Antibody mutations against a B5 domain-containing protein

An arginine, flanked on its strand by an aspartate and an alanine, lies where the heavy and light chains of an antibody Fv meet their target, a B5 domain-containing protein. Every structure and binding effect here is a computer prediction, not a measurement.

Target sequence: MHKLPSITPQKVIRILERKGFVVDRAKGSHRIYYHSKGGRRVVIPYHRKDLPKGTLMEILKQASIDKEELVKLL

Starting antibody: VH: EVQLVQSGAEVKKPGSSVKVSCKASGGSFSDVEISWVRQAPGQGLEWMGGIGTPDGTANYAQKFQGRVTITADESTSTAYMELSSLRSEDTAVYYCARYAQYKNSPPIWGQGTLVTVSS VL: NFMLTQPHSVSESPGKTVTISCTRSSGDPYVRAVYWYQQRPGSAPTTVIYRHSNRASGVPDRFSGSIDSSSNSASLTISGLKTEDEADYYCQSYDVSTKTWVFGGGTKLTVL

Modelled complex:
Amino acid sequence: MHKLPSITPQKVIRILERKGFVVDRAKGSHRIYYHSKGGRRVVIPYHRKDLPKGTLMEILKQASIDKEELVKLL
Amino acid sequence: EVQLVQSGAEVKKPGSSVKVSCKASGGSFSDVEISWVRQAPGQGLEWMGGIGTPDGTANYAQKFQGRVTITADESTSTAYMELSSLRSEDTAVYYCARYAQYKNSPPIWGQGTLVTVSS
Amino acid sequence: NFMLTQPHSVSESPGKTVTISCTRSSGDPYVRAVYWYQQRPGSAPTTVIYRHSNRASGVPDRFSGSIDSSSNSASLTISGLKTEDEADYYCQSYDVSTKTWVFGGGTKLTVL
């Protein structure tokens, strides 16, 4: 397994936006993103600290972004 | 199919309160937001506030903060909007709308409730 | 808070295409979903487009929505205009920072 970077929700959100995701809603401390085509949904916690690795992996799975692609887009 | 049915028209005096109901039928009342939107005669749509289910969290537009209270009763699939200290400029049609929070589905609108504030 | 600006009115002939813009005032760089509603005189609003490009059930495919993140704008495009399309059109987006919704001022579409 390649190393998963330590990144904030804000950095992940910028990557989501480049991949065509747009914010639709906030619920609690989370923001809900949908892809502009096809309606794929991503739910992401919004705070200033690095995401736990498990949480980051789940976000990437929801977004259909693999680790190699994430590193390239950082 | 989801339908929203609102309570009937009301005529109110200045200084009083009005409470409008919005009953959902034919669909889930979980993981939605029920918004309240008003439209004064000849004017556009103005968002007043909304309540999320099941947690019951309400948010209000700053303009209405302190005068509007929005509640929901999941057991009856009904949301309520109460507007206090009514003034003549509160004369409007009041709509409820149901927004899915997670599902990819369109908002559904109620038929509207005319509230007339006159002396 | 942000504002959504729409043209006050647009008009076009039957069979032609019209585009209604919805521009967000900004201090906030987020790309946001945009919803579009149709309101005929005396009627409740109905949803035309949700999440910028999804048509609500029963809406003809000549209605389409798009977002341009580079200009903080969204557009509703109606092709093959029909007299029945004459209505007021409103855009809407969610402000994630205040957890509130924002409507545009509305656009009156006249089909001449």

Numbering is sequential along each chain and follows no antibody scheme. Antibody residues are marked heavy or light; all others belong to the target. Each step mutates the baseline, the best design so far, and is compared with it.

1. Characterise the effect of heavy Glu33Arg on binding. Prediction: Strongly unfavourable, so the baseline stays. The CDR-H1 glutamate just grazes target Arg25, and with arginine in its place the antibody cannot be positioned reliably. Reversing the charge probably sets two positive side chains against each other.

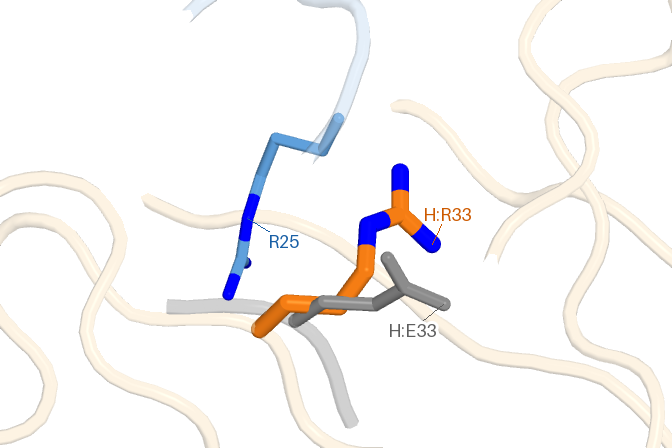
Heavy Glu33Arg beside target Arg25, with the old side chain in gray, the new one in orange and the target residue in blue. Only one of the repeated predictions is pictured each time, with dashes for its possible hydrogen bonds; the description keeps to bonds found in a majority of the models.

2. Is light Ser53Thr/Lys99Asn expected to enhance or reduce affinity? Prediction: Neither, and the pair is dropped. In CDR-L2, threonine preserves serine's hydroxyl and its hydrogen bond to the target Ser36 backbone. In CDR-L3, lysine rests against Ala26 and bonds to the Gly28 backbone, whereas the shorter asparagine only brushes Ala26. Those lysine contacts seem dispensable in this pairing.

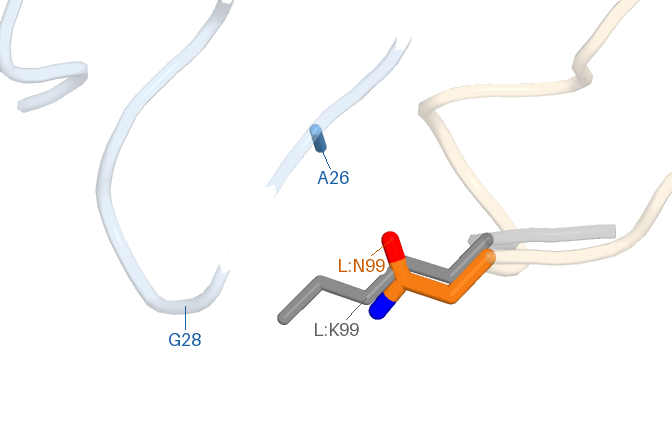
Light Lys99Asn with target Ala26 and Gly28.

3. Does heavy Asp55Trp reduce affinity for the target? Prediction: Yes, it does, and aspartate stays. This CDR-H2 residue sits at the fringe of target Lys27, and the tryptophan variant has no dependable bound arrangement. Lost charge attraction or added bulk could be responsible.

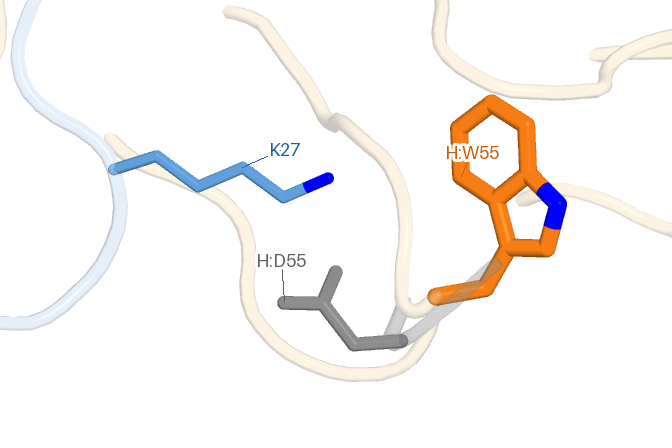
Heavy Asp55Trp laid onto the earlier design's pose, near target Lys27.

4. What consequence does heavy Tyr102Trp have for binding? Prediction: Essentially none, so tyrosine remains. Both CDR-H3 residues lie against target Ile32 and make backbone hydrogen bonds to Tyr34 and Arg41. Tryptophan trades packing against Arg41 for Lys27 and Val43, suggesting that either aromatic ring suits this surface.

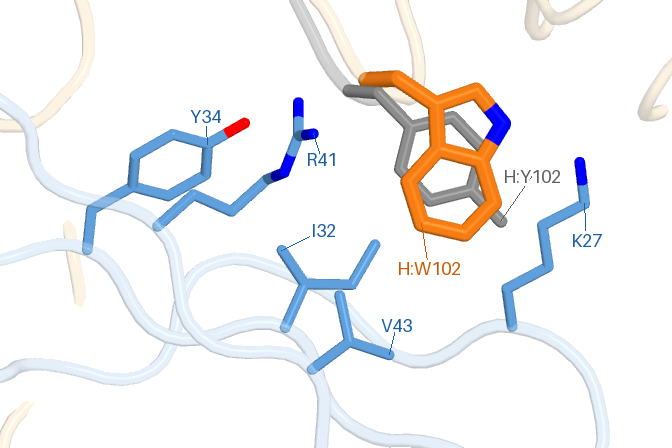
Heavy Tyr102Trp among target Lys27, Ile32, Tyr34, Arg41 and Val43.

5. Characterise the effect of light Arg32Phe/Ala33Lys on binding. Prediction: Unfavourable; binding suffers greatly, and both are discarded. In CDR-L1, arginine leans on target Val23, while alanine pairs backbone to backbone with Val23 and touches Asp24. The variant yields no trustworthy complex. A long lysine might crowd that close pairing, but neither mutation can be singled out.

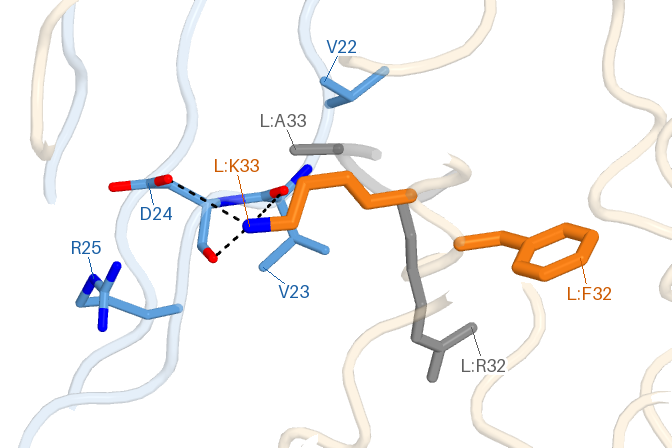
Light Arg32Phe/Ala33Lys along target Val22, Val23, Asp24 and Arg25.

6. Is light Tyr35Leu expected to be affinity-enhancing or affinity-reducing? Prediction: Sharply reducing, so the baseline holds. The CDR-L1 tyrosine hydrogen-bonds to target Asp24 and Arg25 and presses against Asp24. Leucine's side chain cannot form hydrogen bonds, a plausible cause, although the variant's placement is too uncertain to confirm it.

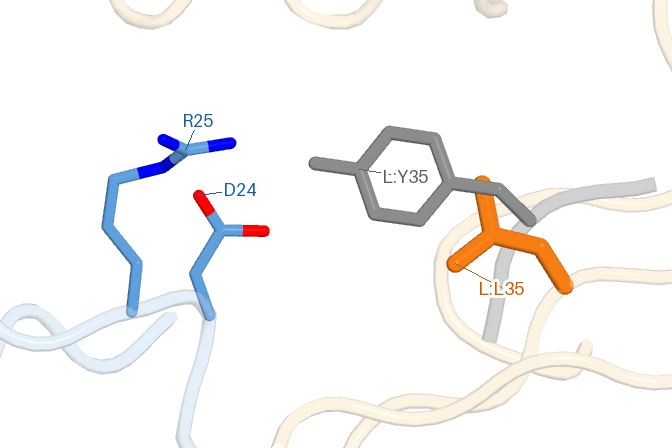
Light Tyr35Leu with target Asp24 and Arg25.

7. Does light Tyr94Arg reduce affinity? Prediction: Yes, severely, and it is rejected. The CDR-L3 tyrosine covers target Arg25 and Ala26 and bonds to the Ala26 backbone. No convincing binding mode emerges with arginine, which presumably sacrifices ring packing while bringing like charge toward Arg25.

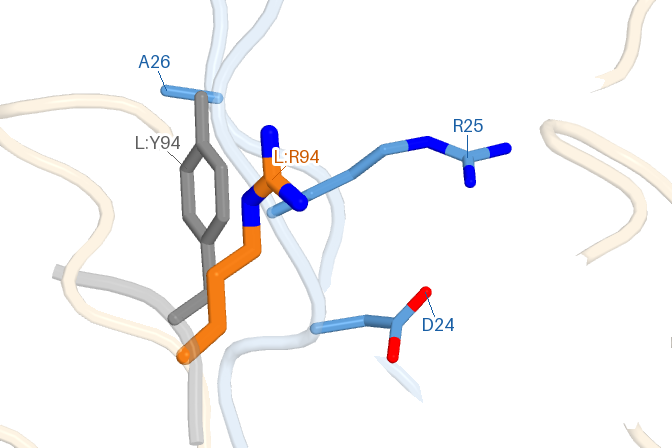
Light Tyr94Arg with target Asp24, Arg25 and Ala26.

8. What consequence does heavy Tyr99Phe have for binding? Prediction: Binding is about the same, and the baseline stands. Either ring at this CDR-H3 position only skims target Arg25, so the hydroxyl appears to contribute little.

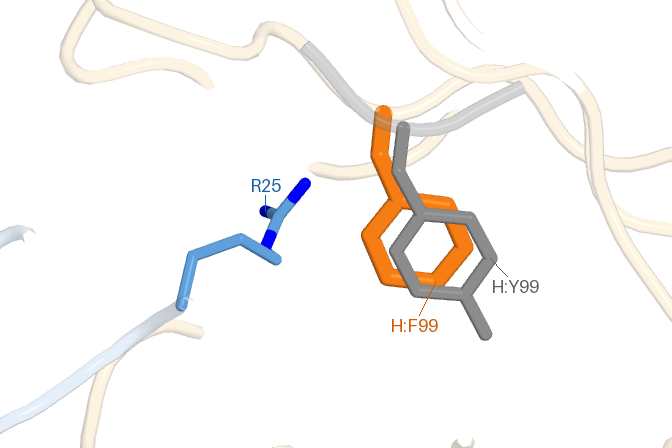
Heavy Tyr99Phe near target Arg25.

9. Characterise the effect of heavy Ala100Lys on binding. Prediction: Unfavourable; binding suffers, so alanine is retained. Alanine makes a backbone hydrogen bond to target Arg25. Lysine finds no lasting contact, and heavy Tyr102 also loses its backbone bond to Tyr34. The longer, positive side chain may displace CDR-H3.

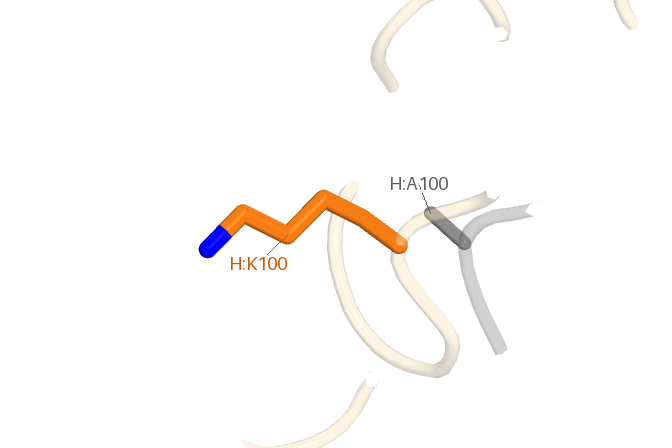
Heavy Ala100Lys, with no target residue close enough to be drawn.

10. Is heavy Gln101Ile expected to enhance or reduce affinity? Prediction: It enhances it greatly, and the variant becomes the baseline. Both residues at this CDR-H3 position contact target Lys27, and heavy Thr53 gains a backbone hydrogen bond to that lysine. Isoleucine may better suit lysine's hydrocarbon stem, though such modest contact changes hardly explain the size of the gain.

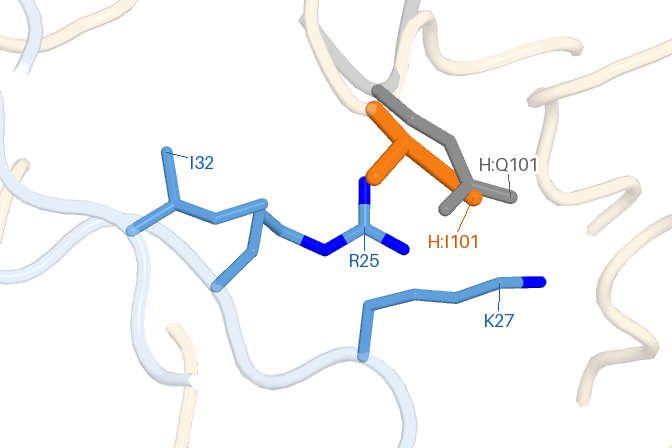
Heavy Gln101Ile with target Arg25, Lys27 and Ile32.

11. Does light Pro29Ser/Val96Leu reduce affinity? Prediction: No, it raises it, and both mutations carry forward. Neither proline nor serine steadily engages the target from CDR-L1. In CDR-L3, leucine keeps valine's contact with target Arg31 and also reaches Val23. Heavy Ile101 now meets Arg25, light Tyr30 bonds to Arg31, and the backbone bond to Tyr34 passes from heavy Tyr102 to heavy Lys103, while light Ala33 leaves Asp24. Leucine's reach may help, but the two effects cannot be separated.

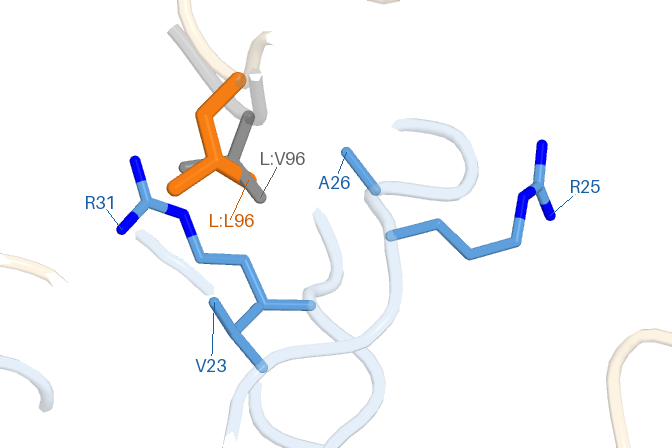
Light Val96Leu with target Val23, Arg25, Ala26 and Arg31.

12. What consequence does light Tyr94Phe have for binding? Prediction: Little or none, so it is not adopted. Phenylalanine still covers target Arg25 and Ala26, but the hydrogen bond to the Ala26 backbone disappears, as does heavy Ile101's contact with Arg25. Together with the arginine variant, this suggests that the ring matters more than its hydroxyl.

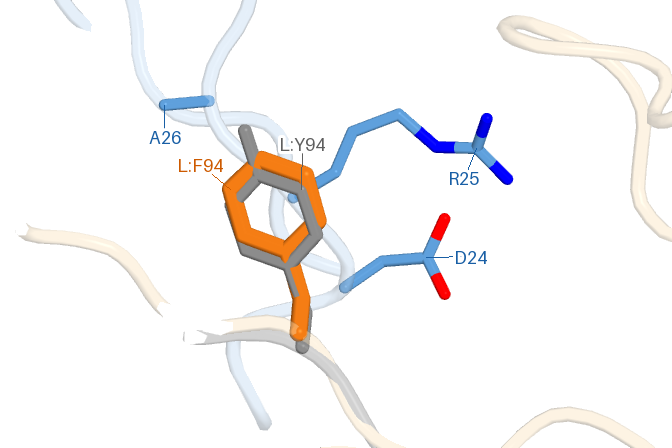
Light Tyr94Phe with target Asp24, Arg25 and Ala26.

13. Characterise the effect of light Tyr35Asn on binding. Prediction: Highly unfavourable, and tyrosine stays. Its hydrogen bond to target Asp24 is lost, and asparagine has no stable target partner. Heavy Tyr99 picks up Asp24 and heavy Asn104 meets Tyr34, but light Tyr30 and light Leu96 lose interactions with Arg31, and light Trp101 leaves Arg25. Since leucine also fares badly, the position probably needs tyrosine's combination of reach and polarity.

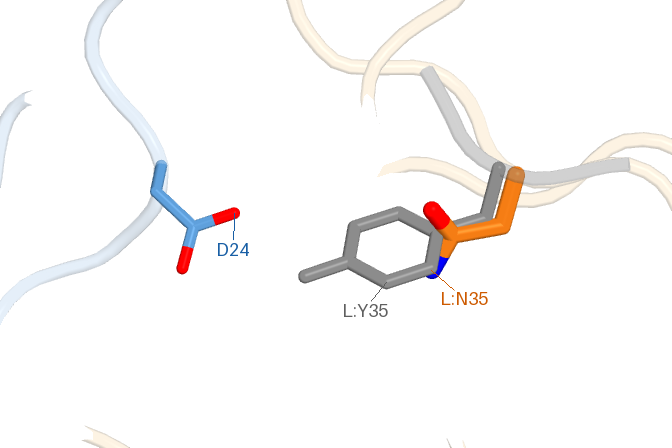
Light Tyr35Asn with target Asp24.

14. Is light Tyr30His expected to be affinity-enhancing or affinity-reducing? Prediction: Neither, leaving the baseline in place. The CDR-L1 tyrosine lies against target Ile13 and Arg31 and hydrogen-bonds to Arg31 and Tyr46. Histidine instead touches and bonds to Glu17 on the helix, while light Ala33 regains Asp24. The exchanges apparently balance.

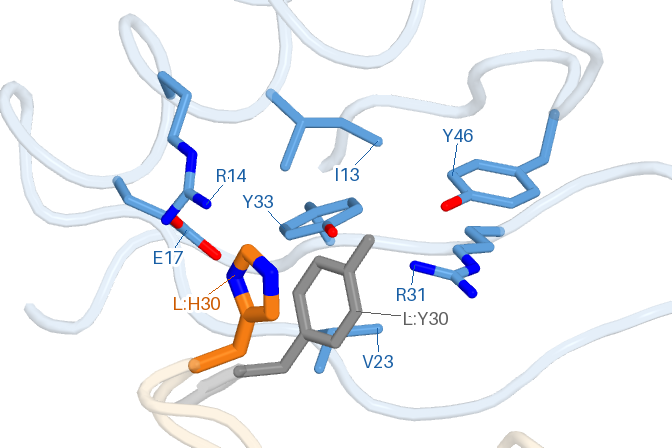
Light Tyr30His with target residues including Ile13, Glu17, Arg31 and Tyr46.

15. Does heavy Tyr102Asp reduce affinity? Prediction: Yes, it reduces it, and is set aside. Tyrosine spans target Ile32, Arg41 and Val43, with a backbone bond to Arg41; aspartate holds none of these. Heavy Ile101 loses Arg25, heavy Lys103 loses its bond to Tyr34, and the Lys27 salt bridge shifts from heavy Asp55 to heavy Asp31. Given that tryptophan is tolerated, broad packing seems more useful here than negative charge.

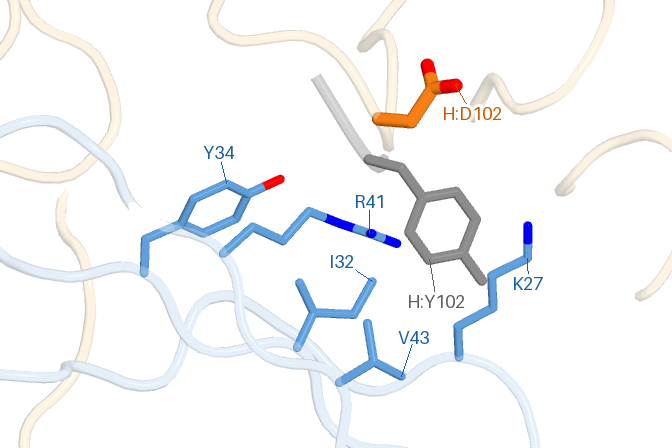
Heavy Tyr102Asp among target Lys27, Ile32, Tyr34, Arg41 and Val43.

16. What consequence does heavy Gly52Asp have for binding? Prediction: Binding becomes stronger, and the mutation is kept. The CDR-H2 glycine scarcely reaches target Lys27, whereas aspartate forms salt bridges with Arg25 and Lys27. These likely outweigh the loss of heavy Ile101's packing against Lys27 and of the hydrogen bonds from light Tyr30 to Arg31 and light Tyr94 to Ala26.

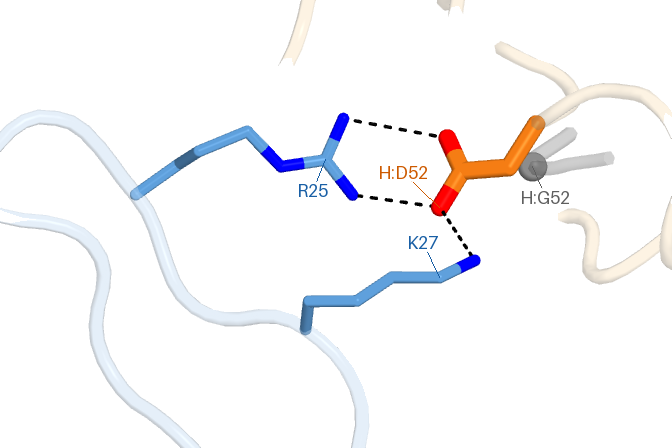
Heavy Gly52Asp with target Arg25 and Lys27.

The best design overall combines heavy Gly52Asp/Gln101Ile with light Pro29Ser/Val96Leu. Its interface is modelled with confidence, and it is predicted to bind far better than the starting antibody.

Final antibody: VH: EVQLVQSGAEVKKPGSSVKVSCKASGGSFSDVEISWVRQAPGQGLEWMGGIDTPDGTANYAQKFQGRVTITADESTSTAYMELSSLRSEDTAVYYCARYAIYKNSPPIWGQGTLVTVSS VL: NFMLTQPHSVSESPGKTVTISCTRSSGDSYVRAVYWYQQRPGSAPTTVIYRHSNRASGVPDRFSGSIDSSSNSASLTISGLKTEDEADYYCQSYDLSTKTWVFGGGTKLTVL

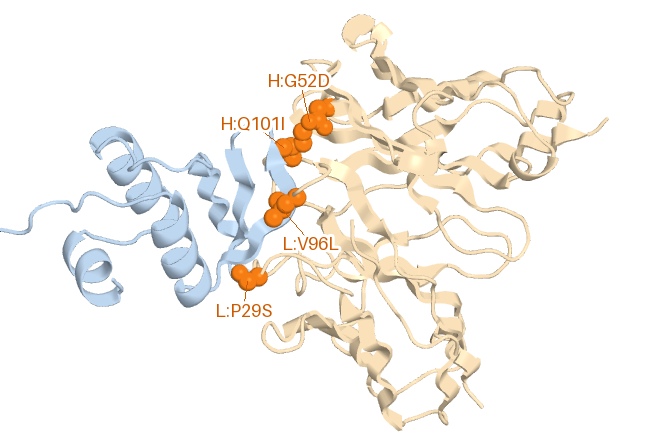
The whole final complex, with the target pale blue, the antibody pale orange and side chains that differ from the start as orange spheres.

For this target, the predictions favour acidic side chains at heavy 33, 52 and 55, facing the basic patch of Arg25 and Lys27. In CDR-H3 they favour a small residue at heavy 100, hydrophobic isoleucine at heavy 101 and a large aromatic at heavy 102, over Ile32 and Val43.

On the light chain, they favour tyrosine at light 35 to reach Asp24, an aromatic ring at light 94 against Arg25 and Ala26, and intact CDR-L1 backbone pairing with Val23. Leucine at light 96 is supported only together with serine at light 29. The changes to avoid are new positive charge near Arg25, tryptophan at heavy 55, bulky paired replacements at light 32 and 33, and loss of the rings at light 35, light 94 or heavy 102.